# Designing an antibody against a Cyclobacterium YCII-related domain-containing protein

Target sequence, whose residues are named without a prefix: MKKYLAIYFGGATDSEKSTPMDENLQKEFMDAWAKWAVNHKDSVVDFGCPLGRAKSVNQYGVGDKENKMIAYSIVHAESHEQAASIFIEHPHLNLHSHNSIEIIKMRHLPEMD

Starting antibody Fv, numbered sequentially along its heavy (H:) and light (L:) chains: VH: DVQLQESGPSLVKPSQTLSLTCSVTGDTSIFGRWSWIRKFPGNRLEYMGFVALRIEPYYNPSLKSRISITRDTSKNQYYLDLNSVTTEDTATYYCANLAEGYWGQGTLVTVSA VL: DIVLTQSPATLSVTPGNSVSLSCRASQSISIYLHWYQQKSHESPRLLIKYATQLLSGIPSRFSGSGSGTDFTLSINSVETEDFGMYFCQQYSGPNRTFGGGTKLEIK

Predicted complex (target, then binder):
């Protein structure tokens, strides 16, 4: 089994972002995400969590950074294609137009056993 | 336990609108995708489209000018409207949640004068 | 759109023998293919998802293989309850198209 990082991207336009989900809808969404995790319990390594505002650090210092990464999860699967299949029709993809999930293989450090 | 039940007329005249309802019971998420599929005489299956909560519905391009799929979340019902039907629209119509593998029992709709 | 071509259209078999059903896609769909069984007067029943993943409750005599454009559903030692229609469905594109089906019938 190999590990894969899933990064959830928000695709909402500026107008869509100005209309936040109400508290009840947010709860229903988190319940749907939890049901997804239970349905894939044999594959989920880390259910993940929402991500907040980012800071960037580079050669010029520390600043604020706006990006579209809004949550993560970690799964394991036998292949990259199987890892991606876990997220087909995930609740996140039905929340906003242009929402997406990127599934990235987590590689080991170059020095292995 | 999730159950899907199609209902509506069994006979529709050419040029009329075919309207069907899918009623869903059991432990389901409002963030699912709910599809309509039809089976023609001769056992050919055609994917018609889906509806979801917060994204635009998807329609098979071959039907796009005639089809509407909508939902009523409070009743947990999903609707198919197919306009301007012909005898070629005679089929057994199914609603389904394809990701979870849930299908209704199907309802035969005959289009004839 | 992605066209799925199933062959043969009809397959006659004596119970106890093994069979293979073919599904070919007009373009690569990776592993994103499902197999369904449909018996007379019943709704489709999902057997295999993502080319090879057998659903819970489906007998182990069913198996799936393939990737890309060529896929196979295999039934080892066919039983009398296995006769009926078999469909493949692709899950790669938003138009979740089906193959034309294979009728499995008693020889």

None of these antibodies has been made or tested, so every structure and binding effect is a computed prediction.

## CDR-H1, CDR-H2 and the light-chain contacts

What happens when the starting design, our first template, receives H:S29V and H:F31I in CDR-H1 and L:Y32F in CDR-L1? Predicted binding is weaker. H:Phe31 lies against Leu25, Glu28, Phe29, Ala32, Pro91 and Leu95, and its backbone hydrogen-bonds to Asn94. The smaller isoleucine gives up both leucines and that bond. H:Val29 loses serine's faint contacts, and L:Phe32 lacks the hydroxyl that bonded to the Glu81 backbone.

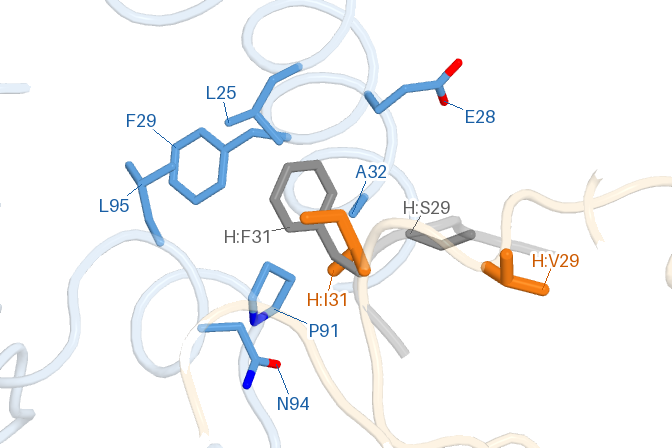
H:F31I and H:S29V near the target's Leu25, Phe29 and Leu95, with old side chains gray, new ones orange and target residues blue. Throughout, dashed lines are the polar contacts of just the one model drawn; the text goes by what most predictions agree on, which may be fewer bonds.

How does L:Y32F fare alongside H:T28S and L:S92R? Predicted binding is about unchanged, so the template stays. The phenylalanine ring still rests on Ser85 and Ile88, suggesting that the bond to Glu81 is dispensable. H:Ser28 grazes Lys35 as threonine did, and neither residue at L:92 engages the target.

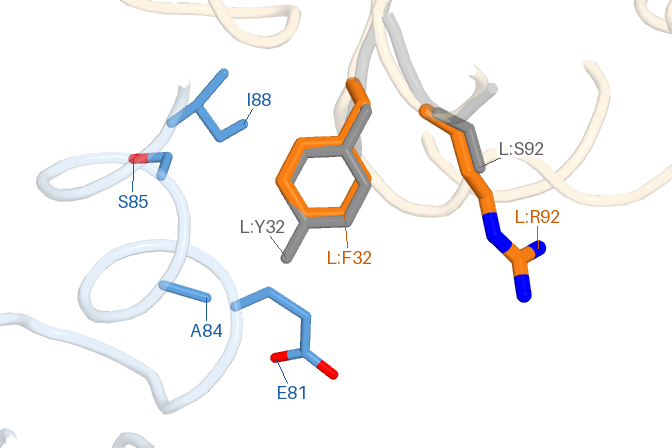
L:Y32F and L:S92R with the target's Glu81, Ser85 and Ile88.

What if H:F31I is combined with L:Y91V and L:R96S in CDR-L3? The result is a large predicted loss. L:Tyr91 covered Ile88 and hydrogen-bonded to Glu89, while L:Arg96 formed a salt bridge with that same carboxylate. Neither short replacement holds on to the target, and H:Ile31 again misses both leucines. A new bridge from L:Lys49 to Glu89 apparently cannot compensate.

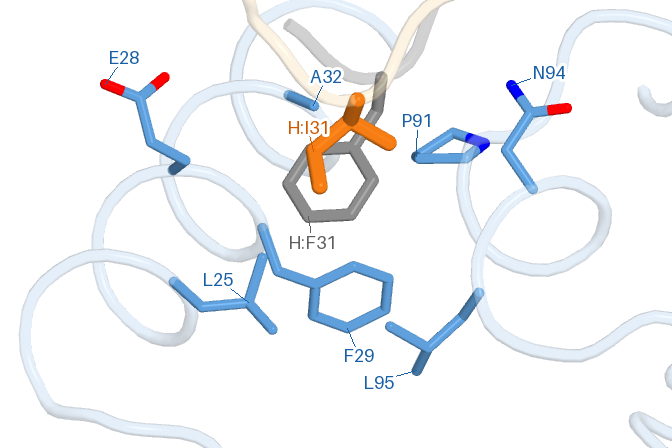
H:F31I among the target's Leu25, Phe29, Pro91 and Leu95.

Where do H:L53W and H:R54S in CDR-H2 lead, together with L:Y32E? This design is predicted to bind far more weakly. It cannot be placed reliably on the target, so its contacts are unknown. Serine is probably too short to reach Leu25 and Leu95 as H:Arg54 did, tryptophan may crowd the loop, and L:Glu32 could repel Glu81.

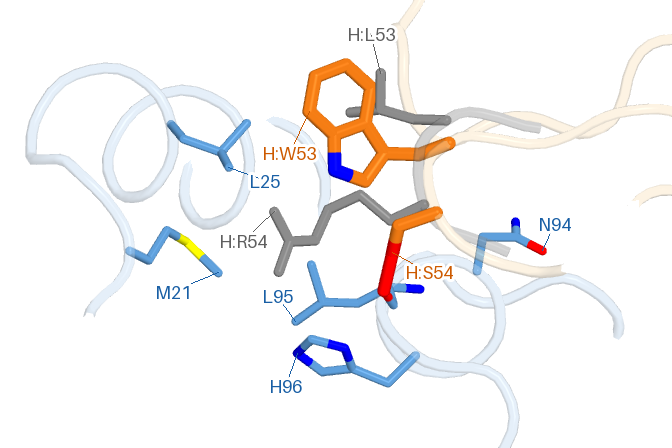
H:R54S and H:L53W near the target's Leu25, Asn94 and Leu95.

And the combination of H:S29F, L:Y32R and L:R96Y? Predicted binding is much weaker. L:Arg32 gains a salt bridge to Glu81 but leaves Ser85, and H:Phe29 finds no lasting partner. L:Tyr96 offers Glu89 only a neutral hydrogen bond, so losing the charge pair there may contribute.

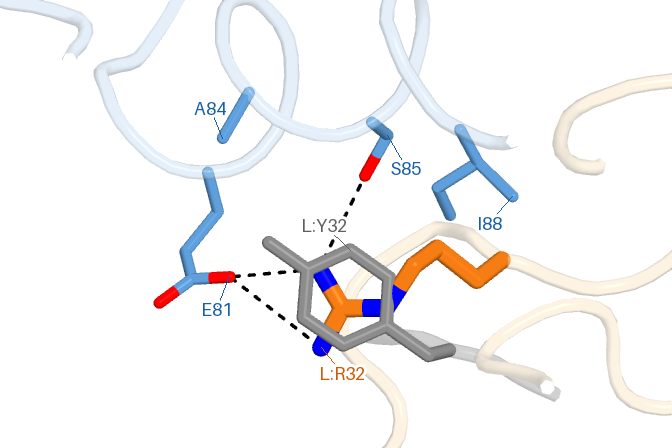
L:Y32R beside the target's Glu81, Ser85 and Ile88.

## Around the heavy-chain loops

What comes of H:S29N, H:E56P and H:E100Y, one in each heavy-chain loop? They bring a predicted gain and together form the new template. In CDR-H3, H:Glu100 only skimmed Asn39, whereas tyrosine lies against both Asn39 and Lys35. An aromatic face suits lysine's long hydrocarbon stem, and nearby H:Tyr102 gains a hydrogen bond to Lys35. H:Asn29 and H:Pro56 make only light contact, though this round cannot apportion the credit.

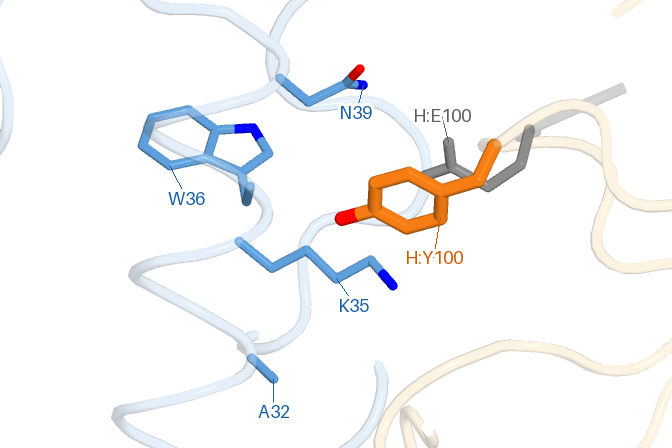
H:E100Y beside the target's Lys35, Trp36 and Asn39.

How does that template respond to H:D27R, H:F31Y and H:I55T? It is predicted to bind worse. H:Asp27 paired with Lys35, but arginine carries the same charge as lysine and makes no stable contact. H:Tyr31 bonds to the backbone of Pro91, Asn94 and Leu95 while surrendering its packing against Met21, Leu25, Phe29 and Leu95, perhaps a poor trade. H:Thr55 keeps Asn94 and His96 but loses Ser97.

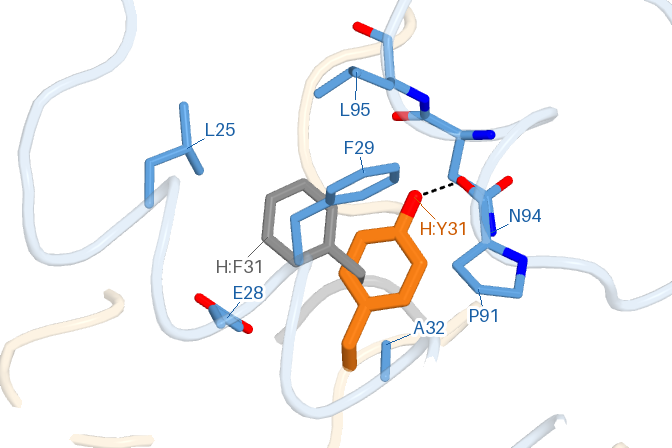
H:F31Y among the target's Phe29, Pro91, Asn94 and Leu95.

What does H:L53G do alone? The design is predicted to bind more tightly and becomes the template. Leucine only brushed Leu25, and glycine only brushes Asn94, so direct contacts explain little. Removing the side chain may let the neighboring loops settle, since H:Asn29 now rests on Glu28 and Ala32 and bonds to the Glu28 backbone.

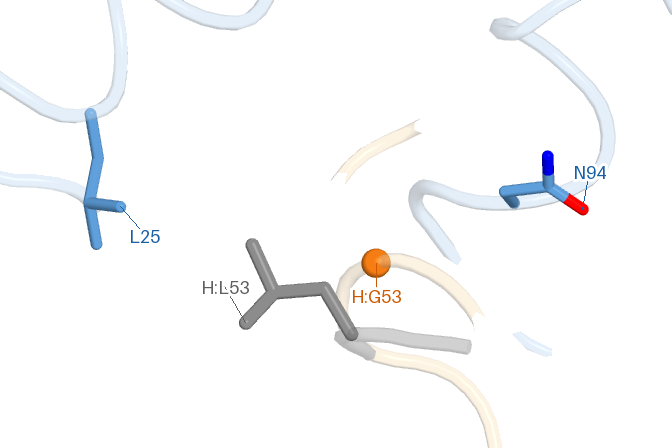
H:L53G near the target's Leu25 and Asn94.

What follows from H:R33N, H:P56K and L:Y50G? There is no clear predicted gain or loss, and the template stands. H:Asn33 preserves arginine's hydrogen bond to Asn94, while H:Lys56 drops a faint contact with Ser97. In CDR-L2, losing L:Tyr50 removes contacts with Ser85 and Ile88, which L:Tyr32 also releases. New CDR-H3 bonds to Glu89 and Trp36 may offset this.

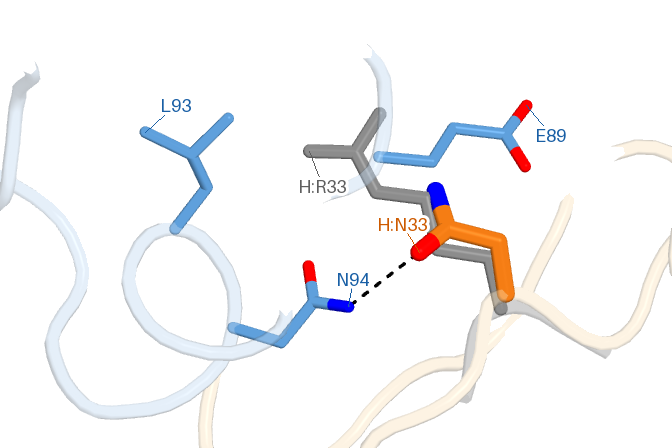
H:R33N beside the target's Glu89 and Asn94.

## CDR-H2, CDR-L2 and their neighbors

What is the effect of H:R54G with L:I31T and L:Q53R? Predicted binding is weaker. Glycine retains the backbone bond to Asn94, but loses arginine's bonds to Thr19 and its packing against Met21 and Leu95. L:Thr31 loosens isoleucine's hold on Glu81 and Gln82. L:Arg53 reaches the Asn39 backbone, apparently too little in return.

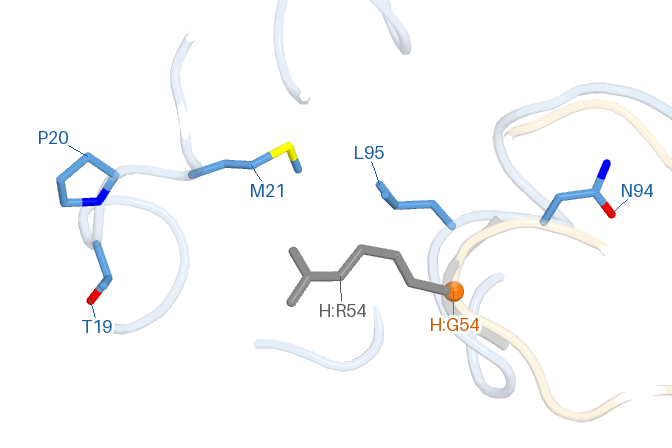
H:R54G near the target's Thr19, Met21, Asn94 and Leu95.

How about H:D27E, H:G53S and L:Y50F? These give a predicted loss. H:Glu27 keeps the Lys35 salt bridge, and L:Phe50 keeps its packing but cannot bond to the Ser85 backbone. With a side chain back at H:53, H:Asn29 lets go of Glu28, consistent with glycine helping to seat CDR-H1.

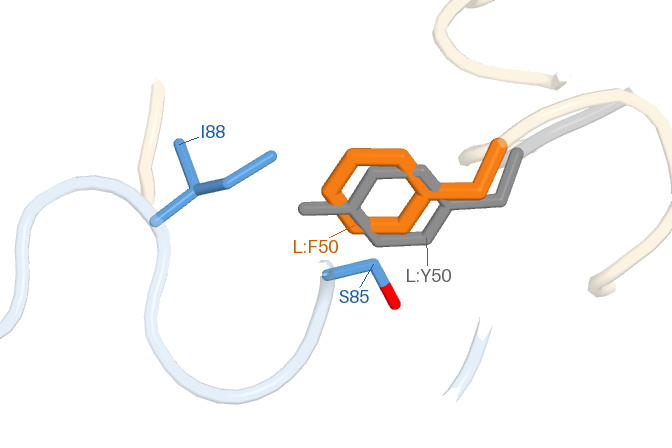
L:Y50F against the target's Ser85 and Ile88.

What results from H:N29R, H:R33V and L:Y91F? The design is predicted to bind far worse. H:Arg29 abandons Glu28 and Ala32 for Lys35, nonpolar H:Val33 cannot supply the hydrogen bond to Asn94, and L:Phe91 keeps Ile88 but loses Glu89. Each change removes a polar group or its partner, and their costs cannot be separated.

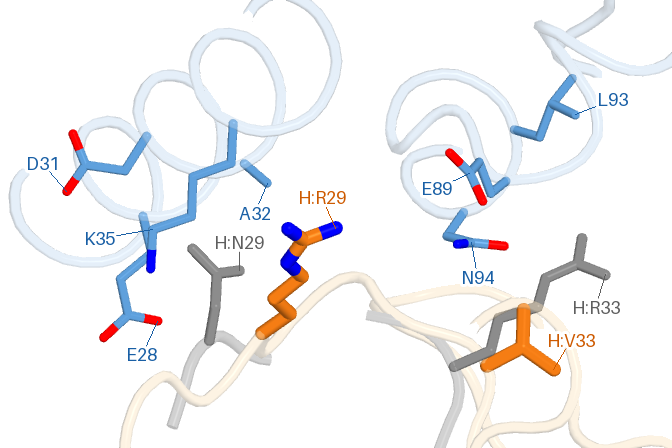
H:N29R and H:R33V with the target's Glu28, Lys35 and Asn94.

## CDR-H3, CDR-H1 and CDR-L1

Where do H:A99V, H:Y100F and L:Y50N take the template? It is predicted to bind more weakly. H:Val99 meets Glu89 as alanine did. H:Phe100 holds Lys35 but not Asn39, suggesting a role for tyrosine's polar tip, and H:Tyr102 loses its bond to Lys35. L:Asn50 bonds to Ser85 but has no ring to cover Ile88.

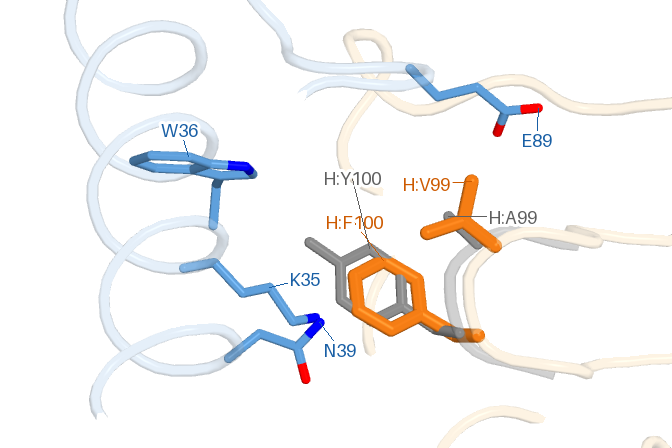
H:Y100F and H:A99V with the target's Lys35, Asn39 and Glu89.

What do H:F31V, L:Y32W and L:Y91R produce? They produce a large predicted loss. H:Val31 falls short of Leu95, and the bulkier L:Trp32 loses Ile88 and the bond to Glu81. L:Arg91 forms a salt bridge with Glu89, yet this added charge pair does not rescue the combination.

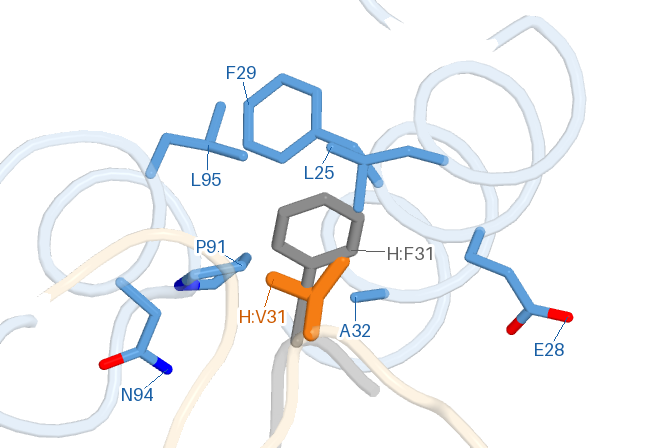
H:F31V among the target's Glu28, Phe29, Pro91 and Leu95.

And if L:Y32W is joined by H:F31L and H:A99N? Predicted binding is far weaker. H:Leu31 keeps Phe29 and the backbone bond to Asn94 but leaves Glu28 and Leu95, suggesting that hydrophobicity alone cannot replace a broad, flat ring. L:Trp32 shifts from Glu81 toward Ala84, and H:Asn99 simply maintains the contact with Glu89.

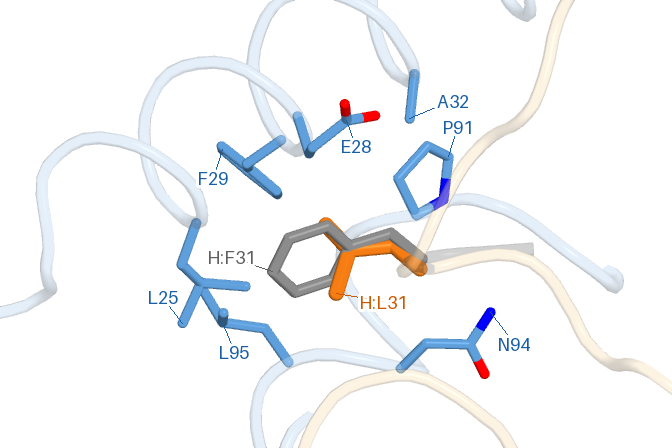
H:F31L near the target's Glu28, Phe29 and Leu95.

What happens with H:T28N, H:G32L and L:G93T? The design is predicted to bind better, and all three enter the template. H:Gly32 scarcely met Asn94, whereas leucine leans on Lys35. H:Tyr102 now packs there too, and H:Tyr100 bonds to the Trp36 backbone. Enclosing the lysine stem is a plausible cause, though not an isolated one: H:Asn28 still only grazes Glu28 and L:Thr93 stays clear, but either could reshape its loop.

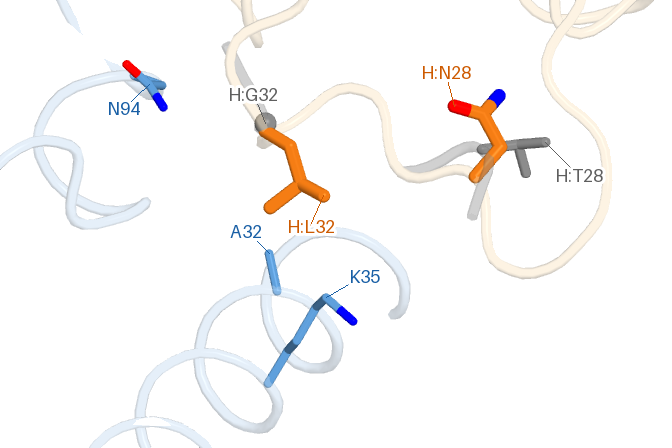
H:G32L and H:T28N near the target's Ala32, Lys35 and Asn94.

What does H:R54M do by itself? Predicted binding stays about level, and the template keeps arginine. Methionine loses Thr19 and Met21 but retains Leu95 and the backbone bond to Asn94. Given the losses in rounds with serine or glycine here, a long side chain reaching Leu95 seems to matter more than charge.

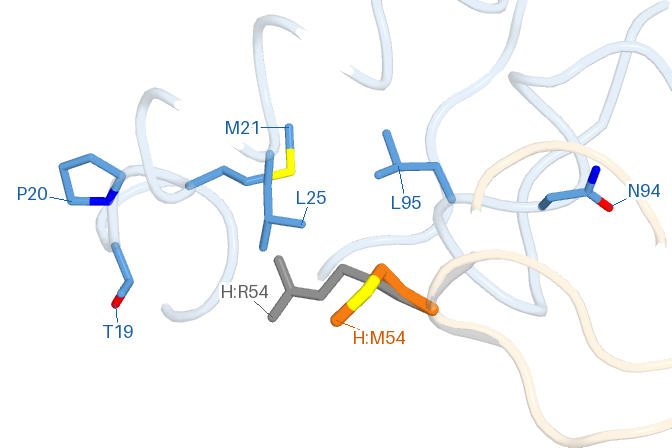
H:R54M beside the target's Thr19, Met21, Asn94 and Leu95.

## What the target wants

The best design carries H:T28N, H:S29N, H:G32L, H:L53G, H:E56P, H:E100Y and L:G93T. It has a confidently modelled interface and is predicted to bind far better than the starting design.

Its sequence is: VH: DVQLQESGPSLVKPSQTLSLTCSVTGDNNIFLRWSWIRKFPGNRLEYMGFVAGRIPPYYNPSLKSRISITRDTSKNQYYLDLNSVTTEDTATYYCANLAYGYWGQGTLVTVSA VL: DIVLTQSPATLSVTPGNSVSLSCRASQSISIYLHWYQQKSHESPRLLIKYATQLLSGIPSRFSGSGSGTDFTLSINSVETEDFGMYFCQQYSTPNRTFGGGTKLEIK

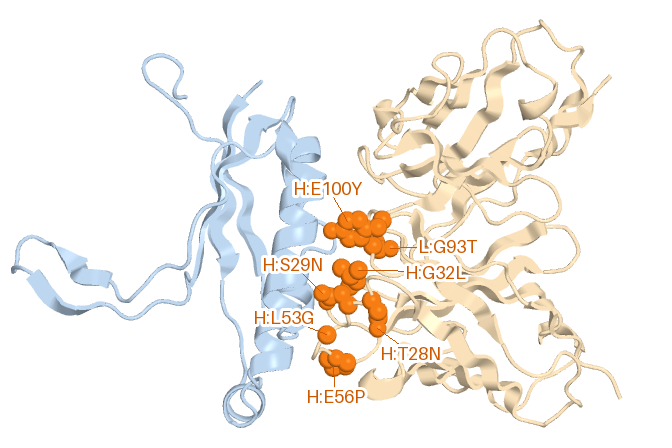
The whole final complex, with the target pale blue, the antibody pale orange and side chains that differ from the start as orange spheres.

Around the target's Leu25, Phe29 and Leu95, the predictions favor phenylalanine at H:31, a long side chain at H:54 and glycine at H:53. Nearby, they favor a hydrogen-bonding residue at H:33 for Asn94 and asparagine at H:29 for Glu28. Lys35 appears best served by packing from H:Leu32, H:Tyr100 and H:Tyr102.

On the light chain, they favor L:Tyr91 and L:Arg96 facing Glu89, and tyrosine or phenylalanine at L:32 over Ser85 and Ile88. L:Tyr50 adds contacts there, although one combination tolerates its removal.

The predictions argue against replacing H:Phe31, L:Tyr91 or L:Arg96, shortening H:54, or putting charge or tryptophan at L:32. Most of this evidence comes from grouped changes, and only H:L53G shows a predicted gain on its own.